The target was the STY4526/YPO1902 family pathogenicity island replication protein from Shewanella.

Target sequence: MNSAFSINFILLNQICIYAQRGEFNELQKYGLPHSQVEQLTSMTVAQLESFSKELGHQFLEINSEYFARCLAQIKMNIPPLCVDYIKYGASNAVMRELLNVSFKSCTSWRRFVHTHPDYRQRSIPADCYLAIWSEIEKLPNPLYPTAEELLVLAKQHAVSIGAIWSDIKKGNDDEKK

Starting minibinder: NREKKIRKIMRKLLEENNVNVDELDDKSSDISGPELILMNMFVESLIEKGKDGITYKEAYDIFVEVLEEKKKKKKQ

A model of the two together, with the target as the first chain:
């Protein structure tokens, strides 16, 4: 395709296509409520083109700080599993123990990869304790899960990797007795 | 009658570009790209030919109808 249209018009076309496909939840993430989008799709093509020119530069505001952080994350070439571990609540100690990653690397990466707020527990909450341990006991080696298995558990129950690993380690220490 | 001319514009666009309608199937990795391109080309043609008095919603409905028409004809 060869389009001579402004970035605003191309963006408005994309918005209208999403609307016609019923993807209103996605549009709402960008601050576009259903009623406003419906006004857009009710315009004629001529009106939409004219509107795109009237919007000017104020229509599109790029979050340049977020964009720069995302680019820096790619440039650092952070292993995907390490990204996930930080996101889902692994401490630097957990990163070192399970992924063999230095504290220095982890500290550097945390400048760009942030832990989800829902994954900051220090211990397994009581309301999901039995469910998590039931899943752990189904693993091939319950006291020594793979890094990937632990990640799946954390995501499934919305509980930090650190909390789950702390409990597994406690069980390992008890076995030594 | 206006719709007839607009459908003709869309049909001609598909023919001129040798569009494979099966490539427009809903796959998350590919679908928005080809459909977006084709719809933009259709909107551009409507503007160029002075058929831009139609609502976007009506234009999209015609876009979808002609694509479905082409899919049925290809299967026959």
């Amino acid at each position: 395709m060869n389009s001579a249209f402004s970035i605003n018009f191309i963006l408005l076309n994309q918005i209208c296509i999403y609307a016609q496909r019923g993807e209103f939840n996605e549009l709402q993430k960008y601050g576009l409520p259903h009623s406003q989008v419906e006004q857009l799709t009710s315009m004629t093509v001529a009106q939409l083109e004219s509107f795109s020119k009237e919007l000017g530069h104020q229509f599109l505001e790029i979050n340049s700080e977020y964009f720069a952080r995302c680019l820096a994350q790619i440039k650092m070439n952070i292993p995907p599993l390490c990204v996930d571990y930080i996101k889902y609540g692994a401490s630097n100690a957990v990163m070192r123990e399970l992924l063999n990653v230095s504290f220095k690397s982890c500290t550097s990466w945390r400048r760009f990869v942030h832990t989800h707020p829902d994954y900051r527990q220090r211990s397994i909450p009581a309301d999901c304790y039995l469910a998590i341990w039931s899943e752990i006991e189904k693993l091939p080696n319950p006291l020594y899960p793979t890094a990937e298995e632990l990640l799946v558990l954390a995501k499934q129950h919305a509980v930090s990797i650190g909390a789950i690993w702390s409990d597994i380690k406690k069980g390992n220490d008890d076995e030594k007795k | 009658n206006r719709e007839k001319k607009i459908r003709k514009i869309m049909r001609k666009l598909l023919e001129e570009n040798n569009v494979n309608v099966d490539e427009l199937d809903d796959k998350s990795s590919d679908i928005s790209g080809p459909e977006l391109i084709l719809m933009n080309m259709f909107v551009e043609s409507l503007i160029e030919k002075g058929k831009d008095g139609i609502t976007y919603k009506e234009a999209y409905d015609i876009f979808v109808e002609v694509l479905e028409e082409k899919k049925k004809k290809k299967k026959q």

All structures and outcomes below were computed, and none was confirmed by experiment.

If the binder took on G53K+Y56V+Y60N, its engagement with the target was predicted to be severely impaired. In the starting design, binder Y56 hydrogen-bonded to target N13 and rested against target C16, T41 and L48, while binder Y60 lay on target Q20. The mutant could not be placed reliably, perhaps because two broad rings and a flexible loop glycine disappeared together. The start remained the working design.

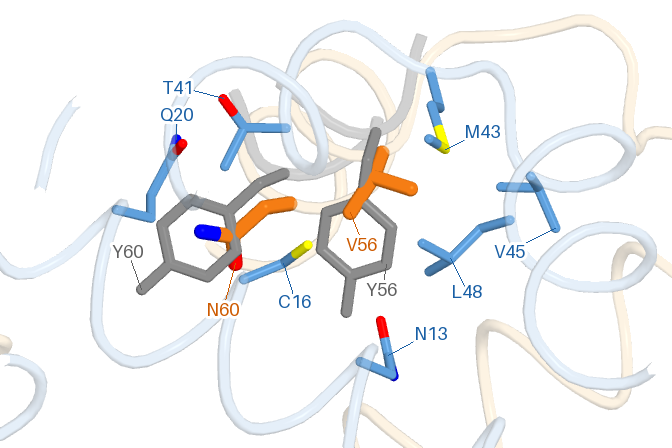
Y56V+Y60N near target N13, C16, Q20, T41 and L48, with old side chains gray, new ones orange and target residues blue. The close-ups each come from a single predicted structure, whose polar contacts are dashed; the text counts only contacts that most of the models share.

Predicted binding, given M41F+V43F+K57D, dropped steeply, leaving no dependable model of the complex. Binder V43 had touched target F9, and binder K57 had met target Q20 and made a backbone hydrogen bond with target T41. Added bulk or reversed charge could have been responsible.

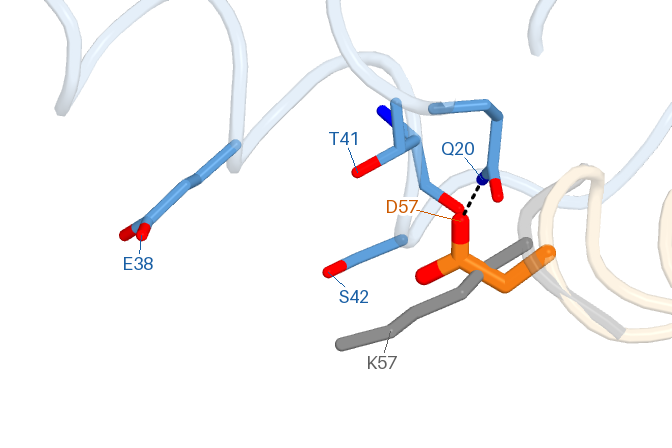
K57D beside target Q20, E38, T41 and S42.

Bearing E35R+L46P, the binder was expected to bind far less strongly, and its position became uncertain. Binder E35 had formed a salt bridge with target R21, which arginine would tend to repel. Binder L46 had only grazed target V45, but proline there could have disrupted the binder's second helix.

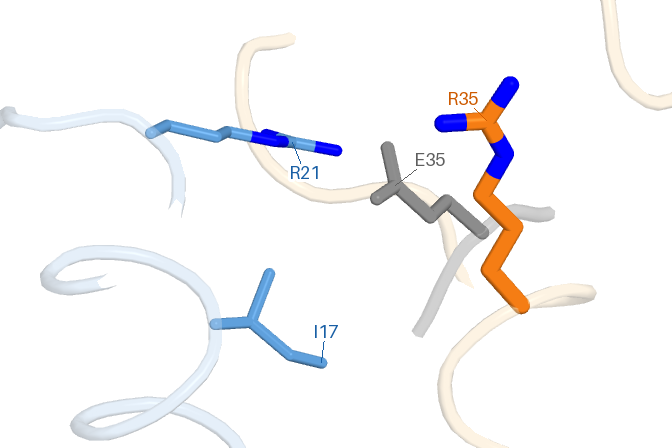
E35R beside target I17 and R21.

Next K4E+D52P was examined, and modelled binding was diminished. Binder position 4 made no lasting target contact in either form. In a binder loop, D52 had made backbone hydrogen bonds with target V45 and A46, whereas proline bonded to target T44 instead. Proline lacks an amide hydrogen and restricts the chain, which probably suited this loop poorly.

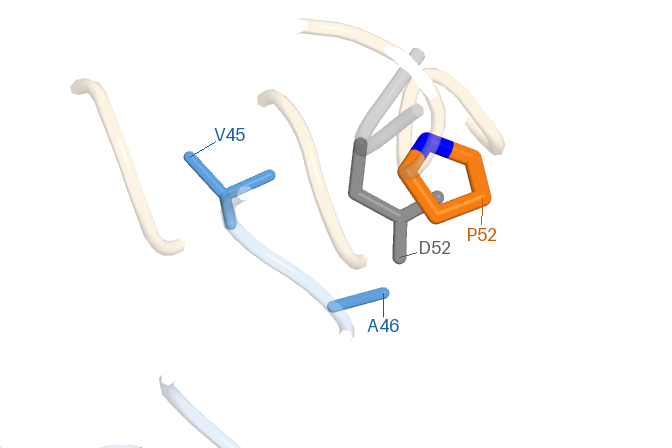
D52P beside target V45 and A46.

Relative to the working design, L46A+I47V made a much poorer predicted binder, with no trustworthy placement. Binder I47 had reached target F5, F9, V45 and E49. Shortening it and its neighbor may have left this largely hydrophobic patch poorly covered.

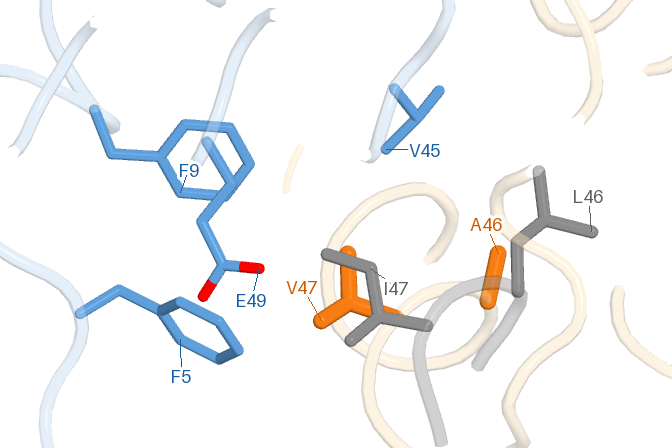
L46A+I47V near target F5, F9, V45 and E49.

The next mutant modelled was K57S+Y60S, and it appeared to impair binding greatly. Both original side chains had leaned on target Q20 from the binder's third helix. No reliable complex emerged, but serines were plausibly too short to replace that packing.

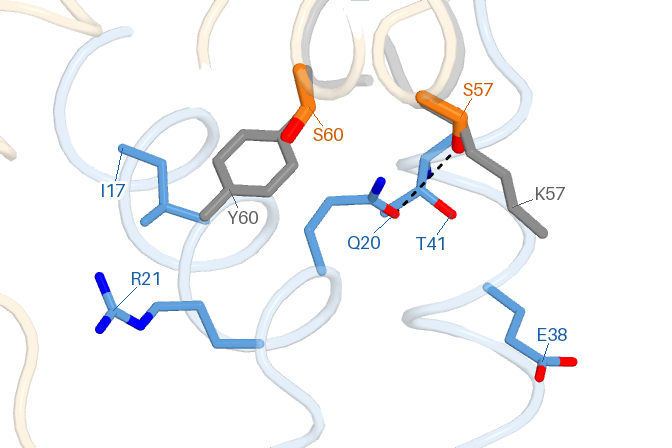
K57S+Y60S near target I17, Q20, R21, E38 and T41.

If the binder acquired I31V+E44K+D52G, its engagement was predicted to be enhanced. Binder V31 settled against target I17, Y18 and R21, where isoleucine had only brushed R21. Binder K44 still touched target F5. Binder G52 kept the backbone bonds to target V45 and A46 while removing a negative charge near target E49. Better packing and less repulsion may both have helped, and this mutant became the working design.

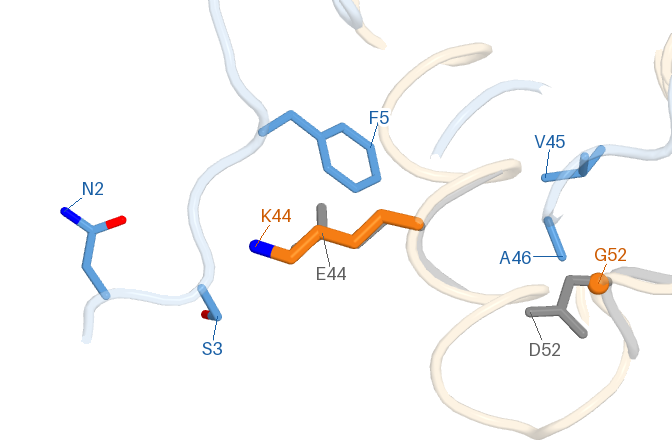
E44K+D52G near target F5, V45 and A46.

Computed binding, given V31T+Y56F, stayed about level. Binder T31 only skimmed the patch that valine had covered. Binder F56 lost tyrosine's hydrogen bonds to target N13 but kept its packing and also reached target I17, Q20 and V45, while binder N40 gained a hydrogen bond to target N13. The ring thus seemed more important than its hydroxyl. Neither swap was kept.

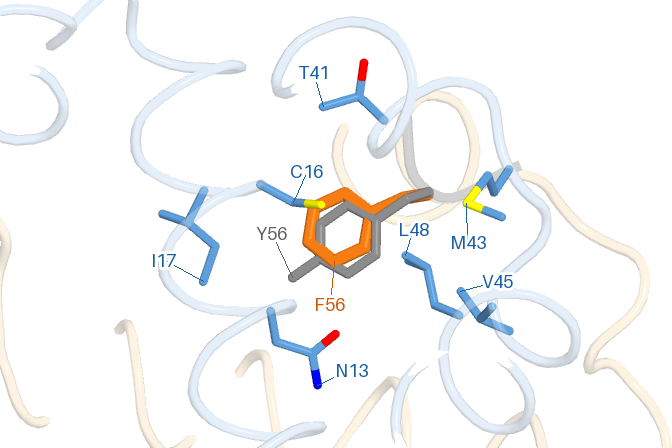
Y56F among target N13, C16, I17, T41, V45 and L48.

Carrying D30L+Y60L, the binder was predicted to hold the target far more weakly and could not be positioned with confidence. Binder D30 had hydrogen-bonded to target Y18, and binder Y60 had covered target I17 and Q20. Leucine may have been a poor substitute for the flat ring, although the two swaps were not separated.

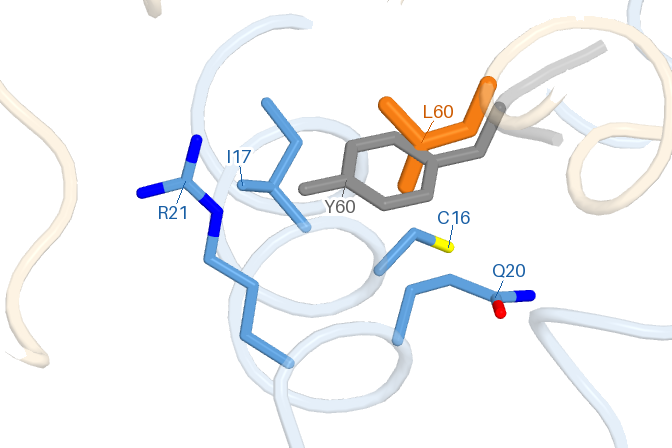
Y60L beside target C16, I17, Q20 and R21.

When N40M+K44L+Y56H was examined, predicted binding was greatly diminished. Binder N40 had touched target N13, binder K44 had touched target F5, and binder Y56 had filled the site around target C16 and L48. Histidine's smaller, more polar ring may have fitted that site badly, but the mutant's contacts were too uncertain to tell.

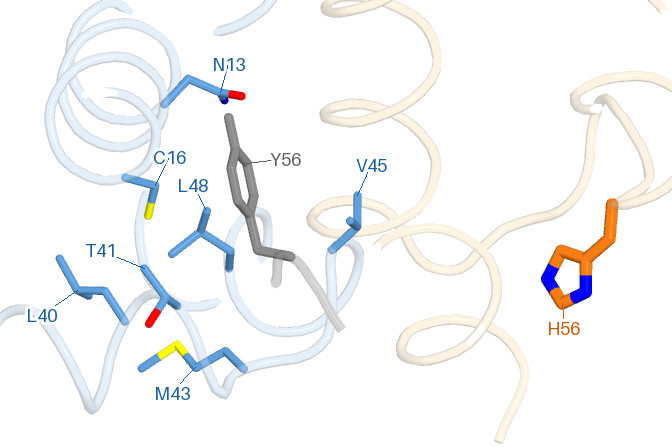
Y56H, laid onto the earlier design's pose, among target N13, C16, T41 and L48.

Compared with the working design, I54V+D61F gave a roughly equivalent predicted binder. Binder V54 retained the backbone hydrogen bond to target V45, an interaction that needs no particular side chain, and also packed against it. Binder position 61 had little target contact before or after. The working design was unchanged.

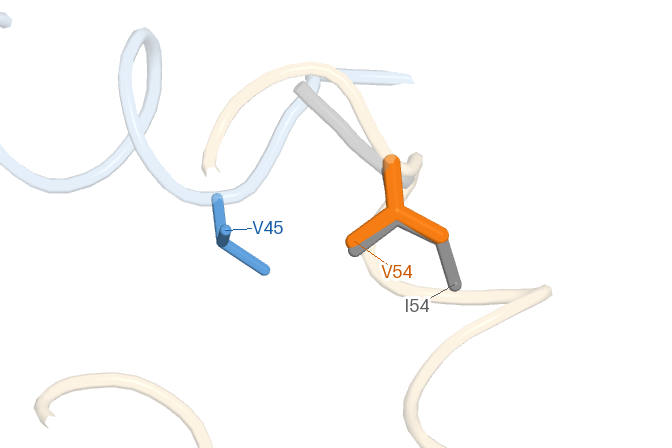
I54V beside target V45.

Modelling then turned to M39W+V43L, which appeared to impair binding. Binder W39 stayed on target I17 and added a hydrogen bond to target N13, while binder L43 additionally reached target F5. However, binder V31 lost its packing on target I17, binder L36 left target Q14, and binder K57 lost a salt bridge to target E38. The bulky indole may have won local contacts at the expense of the wider fit.

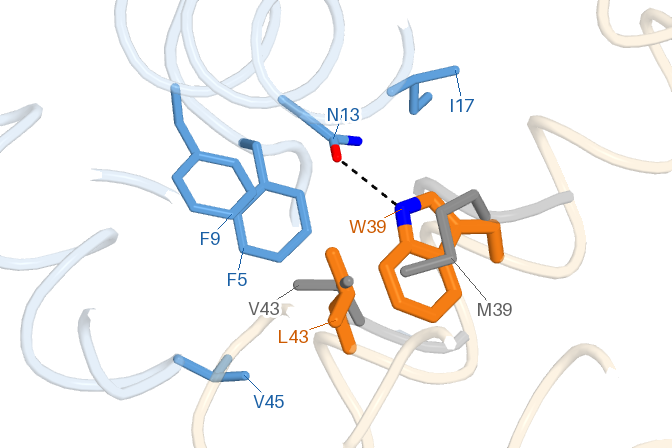
M39W+V43L near target F5, F9, N13, I17 and V45.

If the binder took on L14I+D26T+D30P, its engagement was expected to improve. Binder T26 made a backbone hydrogen bond to target R21, which aspartate had scarcely reached in the working design. Binder P30 gave up the bond to target Y18, but binder S29 gained one to target E23. With binder I14 making no steady target contact, a reshaped loop was a plausible explanation. All three swaps were carried forward.

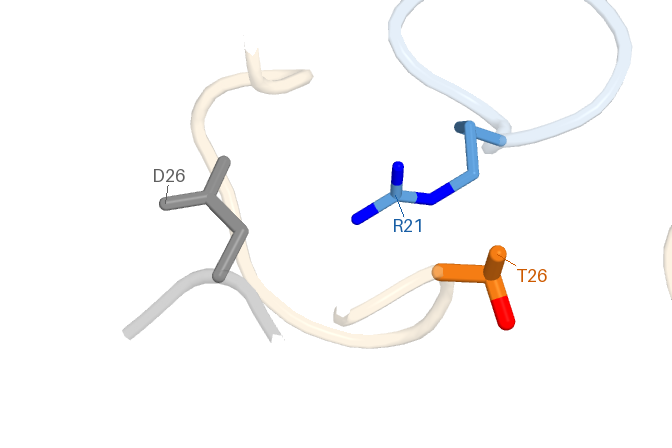
D26T beside target R21, with the old binder laid onto the new pose.

Predicted binding, given N40L+V43L, rose. Binder N40 had touched only target N13, whereas leucine also spread over target F5, F9 and I10, a nonpolar surface suited to its hydrocarbon side chain. Binder L43 kept valine's partners, target F9 and V45, although binder I47 drew away from F9. The contacts pointed toward position 40 without isolating it, and both swaps entered the working design.

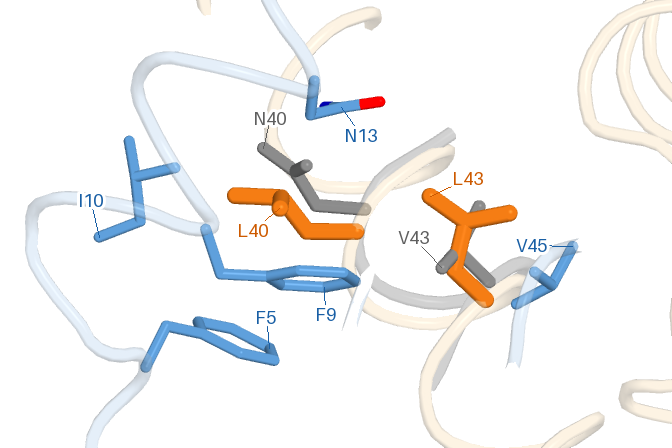
N40L+V43L near target F5, F9, I10, N13 and V45.

Bearing L46Q+G52D+Y56I, the binder was computed to bind far less strongly. Binder Q46 came to rest on target V45, but binder D52 lost glycine's backbone bonds to target V45 and A46. Binder I56 remained against target C16, T41 and L48, yet no longer reached target N13 or Q20. Loosening both the loop and the ring site probably outweighed the new contact.

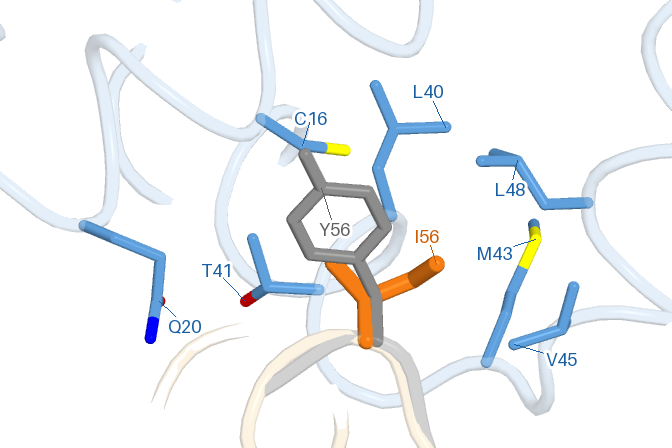
Y56I among target C16, Q20, T41, V45 and L48.

Next L36Y+L40I+D61E was examined, and modelled binding was reduced. Binder Y36 hydrogen-bonded to the backbone of target I10 but left target I17. Binder I40 kept target F5 and N13 while losing F9 and I10, and binder E61 found no steady partner. The new polar contacts apparently did not repay the lost hydrophobic packing.

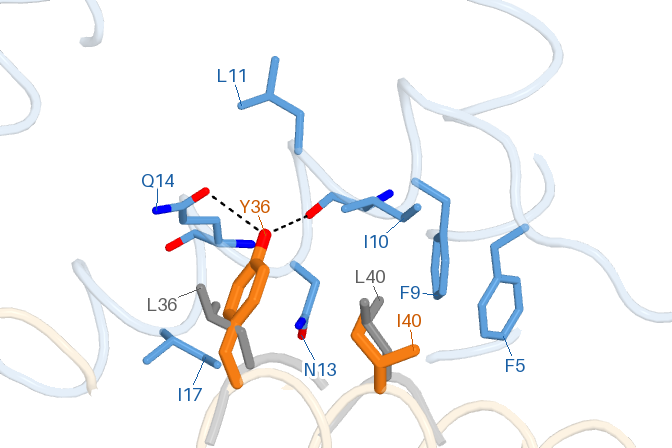
L36Y+L40I near target F5, F9, I10, N13, Q14 and I17.

Relative to the working design, P30E+I47Y+I54P made a poorer predicted binder. Binder position 30 remained peripheral, and binder P54 preserved the backbone bond to target V45. Binder Y47 stayed on target E49 but exchanged target V45 for A46, possibly a less snug fit. The contacts offered little further explanation.

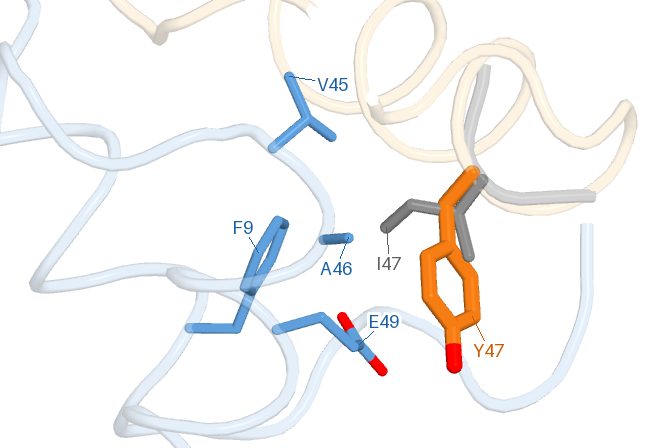
I47Y beside target F9, V45, A46 and E49.

The best design overall carried L14I+D26T+D30P+I31V+N40L+V43L+E44K+D52G. It was predicted to bind far better than the start, through a confidently modelled interface.

Final sequence: NREKKIRKIMRKLIEENNVNVDELDTKSSPVSGPELILMLMFLKSLIEKGKGGITYKEAYDIFVEVLEEKKKKKKQ

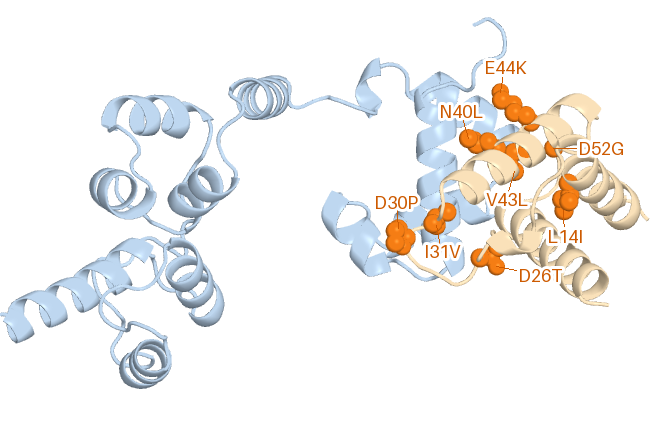
The whole final complex, with the target pale blue, the binder pale orange and side chains that differ from the start as orange spheres.

The predictions favored a binder that laid medium-sized nonpolar side chains along the target's hydrophobic face. Binder L40, L43 and I47 together covered target F5, F9, I10 and V45, while binder V31, L36 and M39 gathered around target I17. They also favored tyrosine or phenylalanine at binder position 56, between target N13, C16, T41 and L48, with binder K57 and Y60 against target Q20. Polar contacts completed the preferred arrangement: binder E35 and the backbone of binder T26 and S28 held target R21, and the binder loop containing G52 and I54 paired with the backbone of target V45 and A46.

The predictions disfavored mutants that shrank binder position 47, replaced the six-membered ring at 56 or 60, reversed the charge at 35 or 57, put large aromatics at 36, 39 or 47, or introduced proline at 46 or 52. Because every swap came with others, these preferences remained inferences from combinations.